# Side-chain replacements in a nanobody against fungal eL22

This site on the fungal large ribosomal subunit protein eL22 mixes hydrophobic side chains with charged residues and a loop rich in glycine and serine. A binder must cover the nonpolar surface without stranding polar groups that would otherwise bond to water. All structures and outcomes below were computed, and none was measured.

Target sequence: MAPKNTKAAAALKTVFKVDYSKPVADSIFDAAEFEKYLHDRIKVEGKTGQLADKVTLKRDASKLTITSTIPFSKRQIKYLTKKFIQKSVGSGFMRVVATSKDTYTLTYPNVADEEAEDAEDL

Starting nanobody: EVQLVESGGGLVKPGGSLRLSCAASGRTISDYIMAWFRQAPGKEREFVSAILINGRIAYADSVKGRFTISRDNAKNSLYLQMNSLRAEDTAVYYCAALLAYPPRDPGEPDQYWGQGTLVTVSS

Predicted starting complex, target first:
């Protein structure tokens, strides 16, 4: 069997974060409910609810940390986060902004059209 | 289209009170997340308070216990009672109507804003 390239091995040990510190401090966002929502809906091998030891969720007061040993779609996380916001508070109330390569941050609407981090989604 | 007009801003001493009003027209505010934001000169607009679509009320940590949001659906109006005002509360206050879910029509805005009302807290 051909050796796995180093890039593929690195992708299998990825860490990603959703920073919800602002809306949690304002009592808008329920971090425990969000963790459960992601747990139930992240797909592994095309199936939801199958995280086991492949995808780990760790919640604290400011962020949810997602650790994956399998190939992992950041777009899936953004999509699920937006759906949770729509279900729980309202889609127009919060934005999901990539603030670093490994972090989405929940922000309120503002005059500085942040937008643009989603340019790859176009 | 929703039009929002804020009023009630003014000059007040620290420790004082003001009541802001936001009159809405065009559509019923009961169908929107209604919120107050504020923007001090040179700073980003920041969240103050909201009434969510399910009726739950949220406050920014900096205003909890001092500000009270309310609405009167019969008058299609949103209010913000501001007590124990501090110099840090000085800002233009904006009323916002925000959609609960993405608009179905392309180009329909998911947020509407008023022009703002200035609150100045100074000795």
């Amino acid at each position: 069997m051909a050796p796995k390239n180093t890039k593929a091995a690195a992708a299998l040990k990825t860490v990603f974060k959703v920073d919800y510190s602002k809306p949690v401090a304002d009592s808008i966002f329920d971090a425990a409910e969000f963790e459960k929502y992601l747990h139930d809906r992240i797909k592994v091998e095309g199936k939801t609810g199958q995280l086991a030891d492949k995808v780990t969720l760790k919640r604290d007061a400011s962020k949810l940390t997602i650790t994956s040993t399998i190939p992992f779609s950041k777009r899936q996380i953004k999509y699920l986060t937006k759906k949770f916001i729509q279900k729980s508070v309202g889609s127009g109330f919060m934005r999901v902004v990539a603030t670093s390569k490994d972090t989405y941050t929940l922000t309120y609407p503002n005059v500085a059209d942040e937008e643009a981090e989603d340019a790859e989604d176009l | 289209e929703v039009q929002l007009v804020e009023s009630g801003g003014g000059l007040v001493k620290p420790g004082g009170s003001l009541r802001l009003s936001c009159a809405a027209s065009g559509r019923t505010i009961s169908d929107y997340i209604m919120a107050w934001f504020r923007q001090a000169p040179g700073k980003e607009r920041e969240f103050v308070s909201a009434i969510l679509i399910n009726g739950r009320i949220a406050y920014a940590d900096s205003v909890k216990g001092r500000f009270t949001i309310s609405r009167d659906n019969a008058k299609n109006s949103l209010y913000l009672q501001m007590n124990s005002l501090r110099a840090e509360d000085t800002a233009v206050y904006y009323c916002a109507a925000l959609l609960a879910y993405p608009p179905r029509d392309p180009g329909e805005p998911d947020q509407y804003w008023g022009q703002g009302t200035l609150v100045t807290v100074s000795s």

Numbering is sequential along each chain. Each trial modified the best design so far, called the current lead, and was compared with it.

## Trial 1: R56Y + D110E

R56Y + D110E left predicted affinity about unchanged, so the starting design remained the current lead. In CDR2, R56 had hydrogen-bonded to the backbone of target I28, whereas tyrosine only grazed target S27. In CDR3, D110 had formed a salt bridge with target R95, whereas the longer glutamate only brushed target S91 and G92. Neither polar interaction appeared essential.

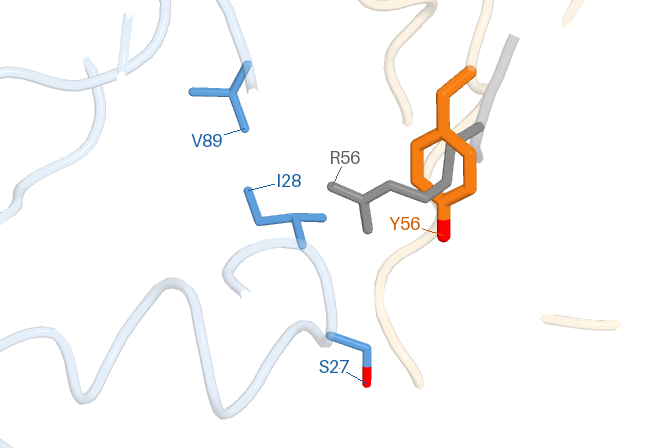
Binder R56Y is shown with the old side chain in gray, the new one in orange, and target S27, I28 and V89 in blue. Here and below, any dashes link polar atoms that lie close in one sampled model; the description keeps to bonds found in a majority of the models.

## Trial 2: A50Y + L98H

A50Y + L98H was strongly disfavored by the calculation and was dropped. Binder A50 in CDR2 had rested against target F93, and L98 in CDR3 against target G92 and F93. The variant could not be placed reliably. Tyrosine may have crowded the target's ring, and polar histidine may have suited it poorly.

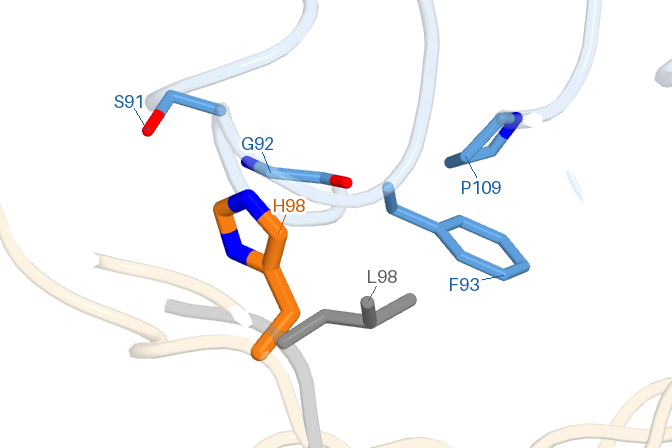
Binder L98H is shown near target S91, G92, F93 and P109, with the variant laid onto the earlier design's pose.

## Trial 3: A50M + D110E

A50M + D110E underperformed in silico and was not kept. No trustworthy complex emerged to show what became of the contacts with target F93 and R95. Because D110E had been tolerated in trial 1, methionine was the likelier cause: although hydrophobic, it may not have fitted the space that alanine occupied.

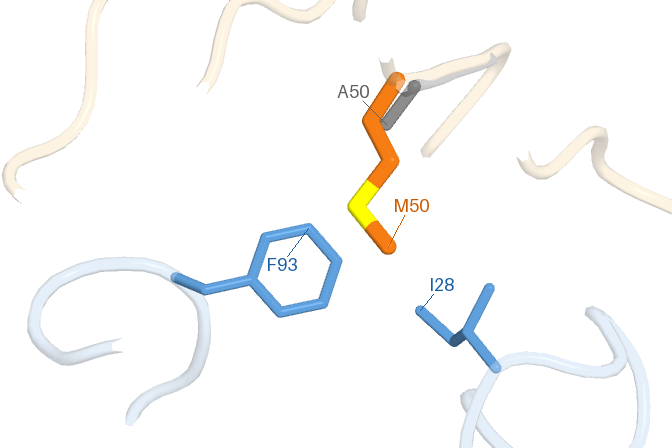
Binder A50M is shown with target I28 and F93.

## Trial 4: I33V + A100K

I33V + A100K was predicted to improve binding and became the current lead. In CDR1, I33 had touched target G90 and F93, while the smaller valine retained only F93. In CDR3, lysine kept alanine's main-chain pairing with target S91 but lost a further hydrogen bond to that serine. Neighboring binder L99 gained a backbone bond to target S91. Better alignment of the loops may have helped, though neither replacement was tested alone.

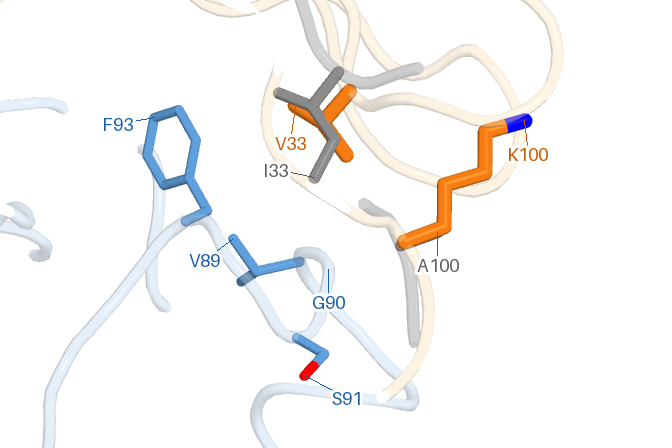
Binder A100K and I33V are shown with target V89, G90, S91 and F93.

## Trial 5: I53L + L98V

With I53L + L98V, predicted affinity was lower, and the current lead stood. In CDR2, I53 had covered target S88, V89 and G90 and made a main-chain hydrogen bond with V89. Leucine lost that bond and the G90 contact. Binder L98 had spanned target G92, F93 and P109, but valine reached only F93. A new contact between binder A35 and target F93 apparently did not offset these losses.

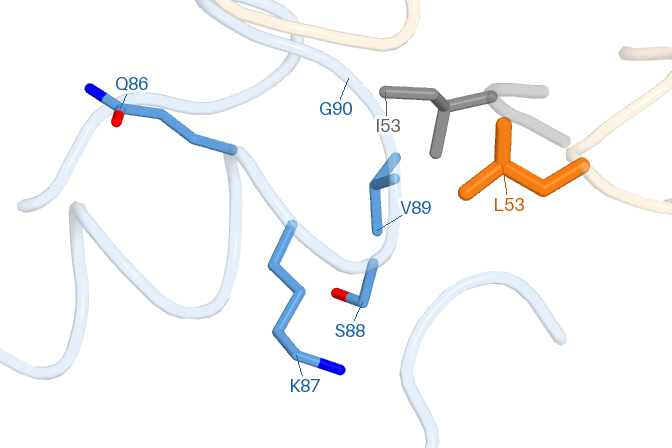
Binder I53L is shown with target Q86, K87, S88, V89 and G90.

## Trial 6: L52F + Y59K

The calculation disfavored L52F + Y59K, both in CDR2, and the pair was discarded. Phenylalanine kept leucine's contact with target F93 and added V89, while lysine, like tyrosine, only skimmed target D26. However, binder I53 lost its packing against target V89, and binder R56 its bond to target I28. The larger ring may have displaced its neighbors.

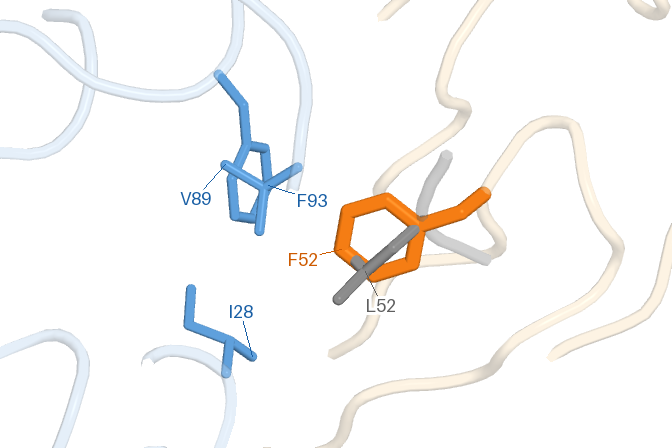
Binder L52F is shown with target I28, V89 and F93.

## Trial 7: A50F + D110N

A50F + D110N was predicted to impair binding and was set aside. The nanobody docked differently, with phenylalanine against target F93 and Y108, where alanine had met only F93. Binder D110 had contacted target G92 and paired with R95, but neutral asparagine merely grazed target D30. The ring's added contact may have come at the cost of the original fit.

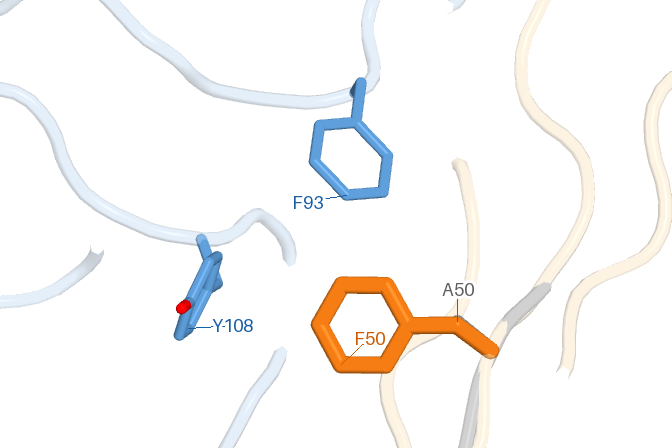
Binder A50F is shown with target F93 and Y108, with the old binder laid onto the new pose.

## Trial 8: R56K + L98F

R56K + L98F roughly matched the current lead in silico and was not adopted. Lysine lost arginine's hydrogen bond and lay only lightly against target S27 and I28. Phenylalanine preserved leucine's contacts with target G92, F93 and P109, suggesting that position 98 could accept another nonpolar side chain with enough reach.

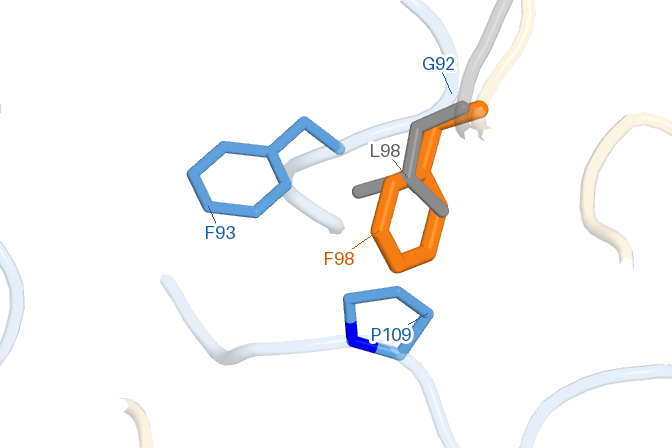
Binder L98F is shown with target G92, F93 and P109.

## Trial 9: L52Y + D110Q

Predicted affinity was much lower for L52Y + D110Q, which was rejected. The binding orientation changed. Leucine had leaned on target F93, whereas tyrosine bonded to its backbone and lay against target D26 and Y108. Glutamine lost the salt bridge to target R95 and only brushed target I28, S88 and V89. As in trial 6, an aromatic ring at position 52 may have been too bulky, though the lost charge could have contributed.

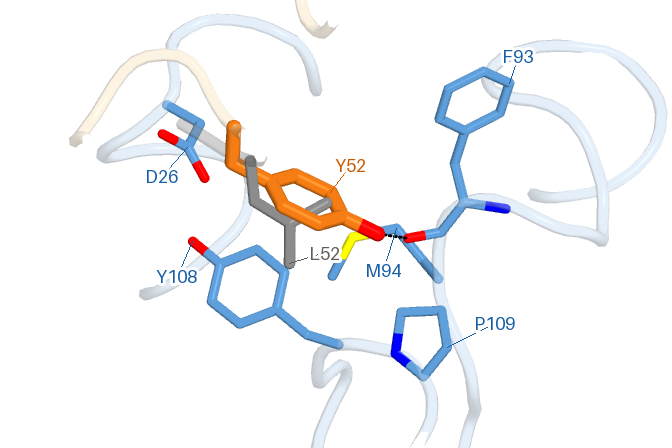
Binder L52Y is shown with target D26, F93, M94, Y108 and P109, with the old binder laid onto the new pose.

## Trial 10: Y59W + L98Q

Y59W + L98Q underperformed severely in silico and went no further. Its placement was too uncertain to assign contacts. Binder Y59 had scarcely reached target D26, whereas L98 had covered target G92, F93 and P109. Putting a polar amide on that nonpolar patch was the more plausible cause, although tryptophan could not be ruled out.

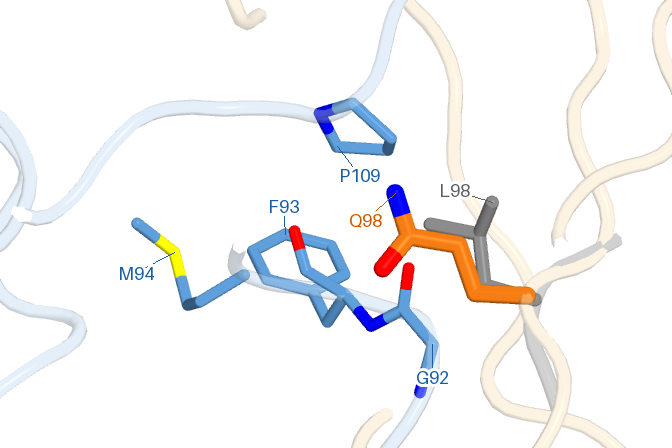
Binder L98Q is shown near target G92, F93, M94 and P109, with the variant laid onto the earlier design's pose.

## Trial 11: A50W + Y101T

A50W + Y101T was predicted to impair binding greatly, leaving the current lead in place. No reliable binding mode was found. Binder Y101 in CDR3 had only skimmed target Q86 and S91, while A50 had sat against target F93. Every larger residue tried at position 50 had accompanied a setback, which suggested a lack of room.

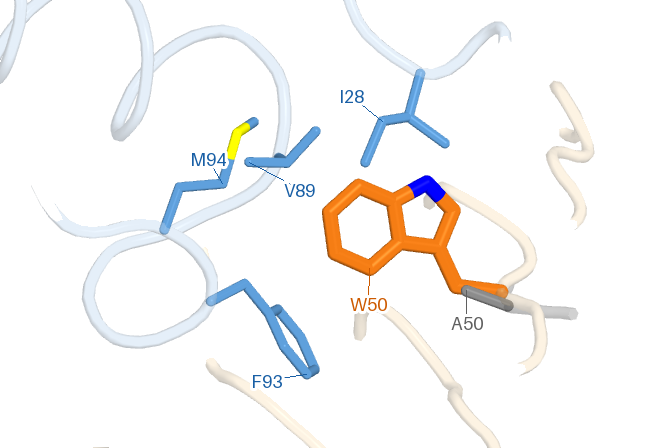
Binder A50W is shown with target I28, V89, F93 and M94.

## Trial 12: R56L + L99D

R56L + L99D had lower predicted affinity and was not retained. Leucine lost arginine's bond to target I28 and made no lasting contact. In CDR3, aspartate kept L99's backbone bonds to target S91 and G92. Since losing the arginine bond had been tolerated before, the contacts did not readily explain the result. Partial burial of the new charge was one possibility.

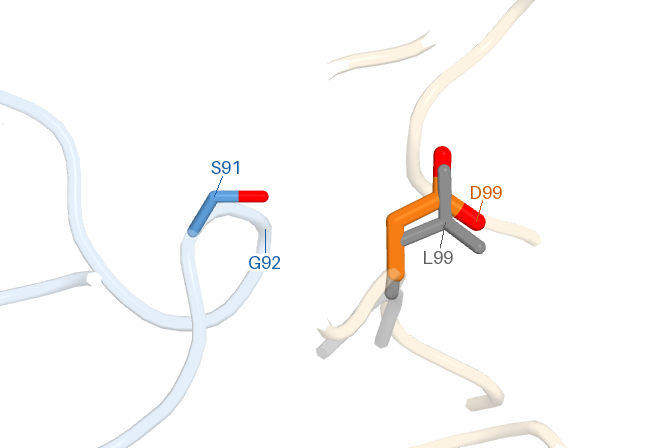
Binder L99D is shown with target S91 and G92.

## Trial 13: N54K + Q111G

N54K + Q111G outperformed the current lead in silico and replaced it. Position 54 in CDR2 had no persistent target contact before or after. In CDR3, glycine gave up Q111's glancing contacts with target R95, P109, N110 and E114, while binder framework residue F37 gained target P109. Removing a side chain may have let the surfaces settle closer, but the replacements' effects could not be separated.

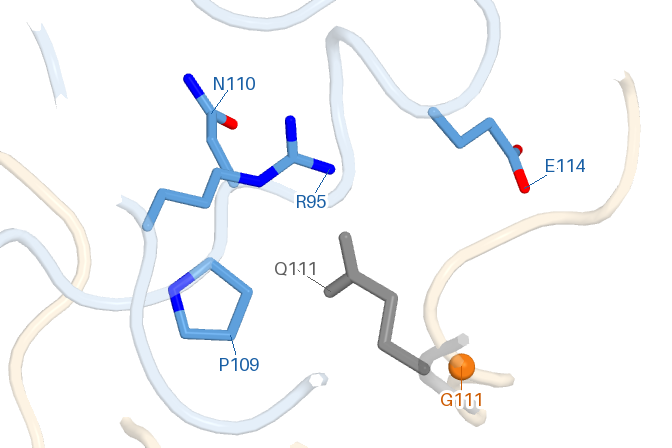
Binder Q111G is shown with target R95, P109, N110 and E114.

## Trial 14: G55D + Y101T

G55D + Y101T was favored by the calculation and became the current lead. Position 55 in CDR2 engaged the target in neither form. Threonine lost tyrosine's packing against target Q86 but kept the backbone hydrogen bond to target S91, and binder I53 gained target K87. A subtle loop adjustment from either replacement might explain the gain. The result also pointed to A50W as the main liability in trial 11.

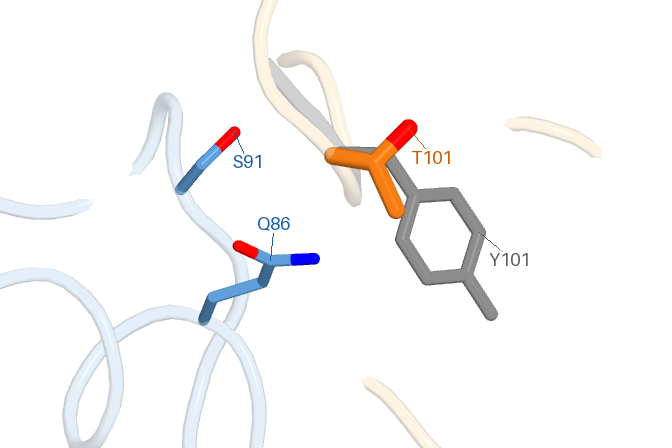
Binder Y101T is shown with target Q86 and S91.

## Trial 15: L98V + T101Y

L98V + T101Y underperformed in silico and was not carried forward. Valine kept target G92 and F93 but again fell short of P109, and tyrosine lost threonine's backbone bond to target S91. Elsewhere, binder F37, L52 and I53 lost target P109, V89 and K87, respectively. Binder A35, L52 and R56 gained target F93, I28 and S27, respectively, apparently without making up the difference.

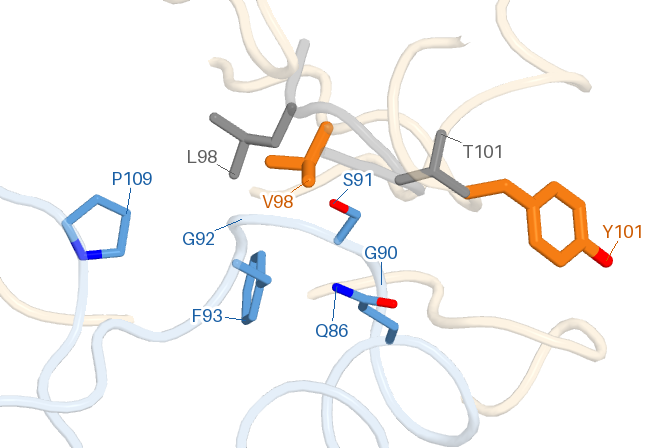
Binder L98V and T101Y are shown with target Q86, G90, S91, G92, F93 and P109.

## The highest-ranked design

The design from trial 14 ranked best, with much higher predicted affinity than the start. It carried I33V + N54K + G55D + A100K + Y101T + Q111G, and its interface was modelled with confidence.

Final nanobody: EVQLVESGGGLVKPGGSLRLSCAASGRTISDYVMAWFRQAPGKEREFVSAILIKDRIAYADSVKGRFTISRDNAKNSLYLQMNSLRAEDTAVYYCAALLKTPPRDPGEPDGYWGQGTLVTVSS

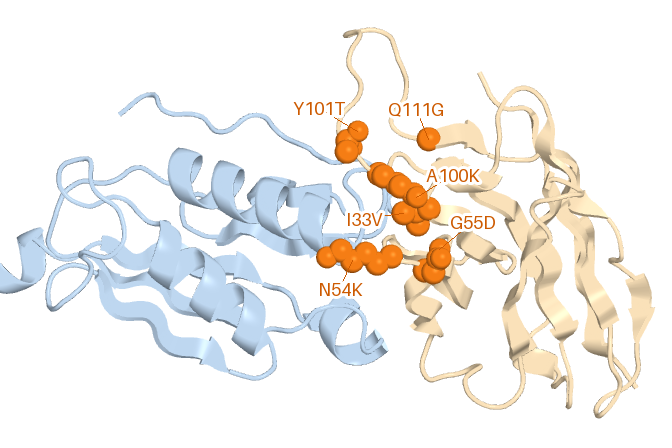
The whole final complex is shown with the target in pale blue, the binder in pale orange, and side chains that differ from the start as orange spheres.

## What this target wants from a binder

The predictions favored a snug nonpolar enclosure for target F93, built from binder V33, F47, A50, L52 and L98. Size appeared to matter: alanine suited position 50, leucine suited 52, and leucine or phenylalanine at 98 reached target P109. Around this core, binder I53 covered target K87 to V89, binder A58 met target I28, and framework residues F37, R45 and W113 lay along target Y108 to N110.

The favored designs also hydrogen-bonded the backbone of binder residues 99 to 101 to the target loop at S91 and G92, with leucine, lysine and threonine there in the best design. Binder R56 and D110 supplied polar contacts that seemed more dispensable.

The calculation disfavored variants with bulk at binder position 50, aromatic rings at 52, short or polar side chains at 98, or aspartate at 99. Because replacements always came in pairs, these preferences remain inferences, best supported at positions 50 and 98.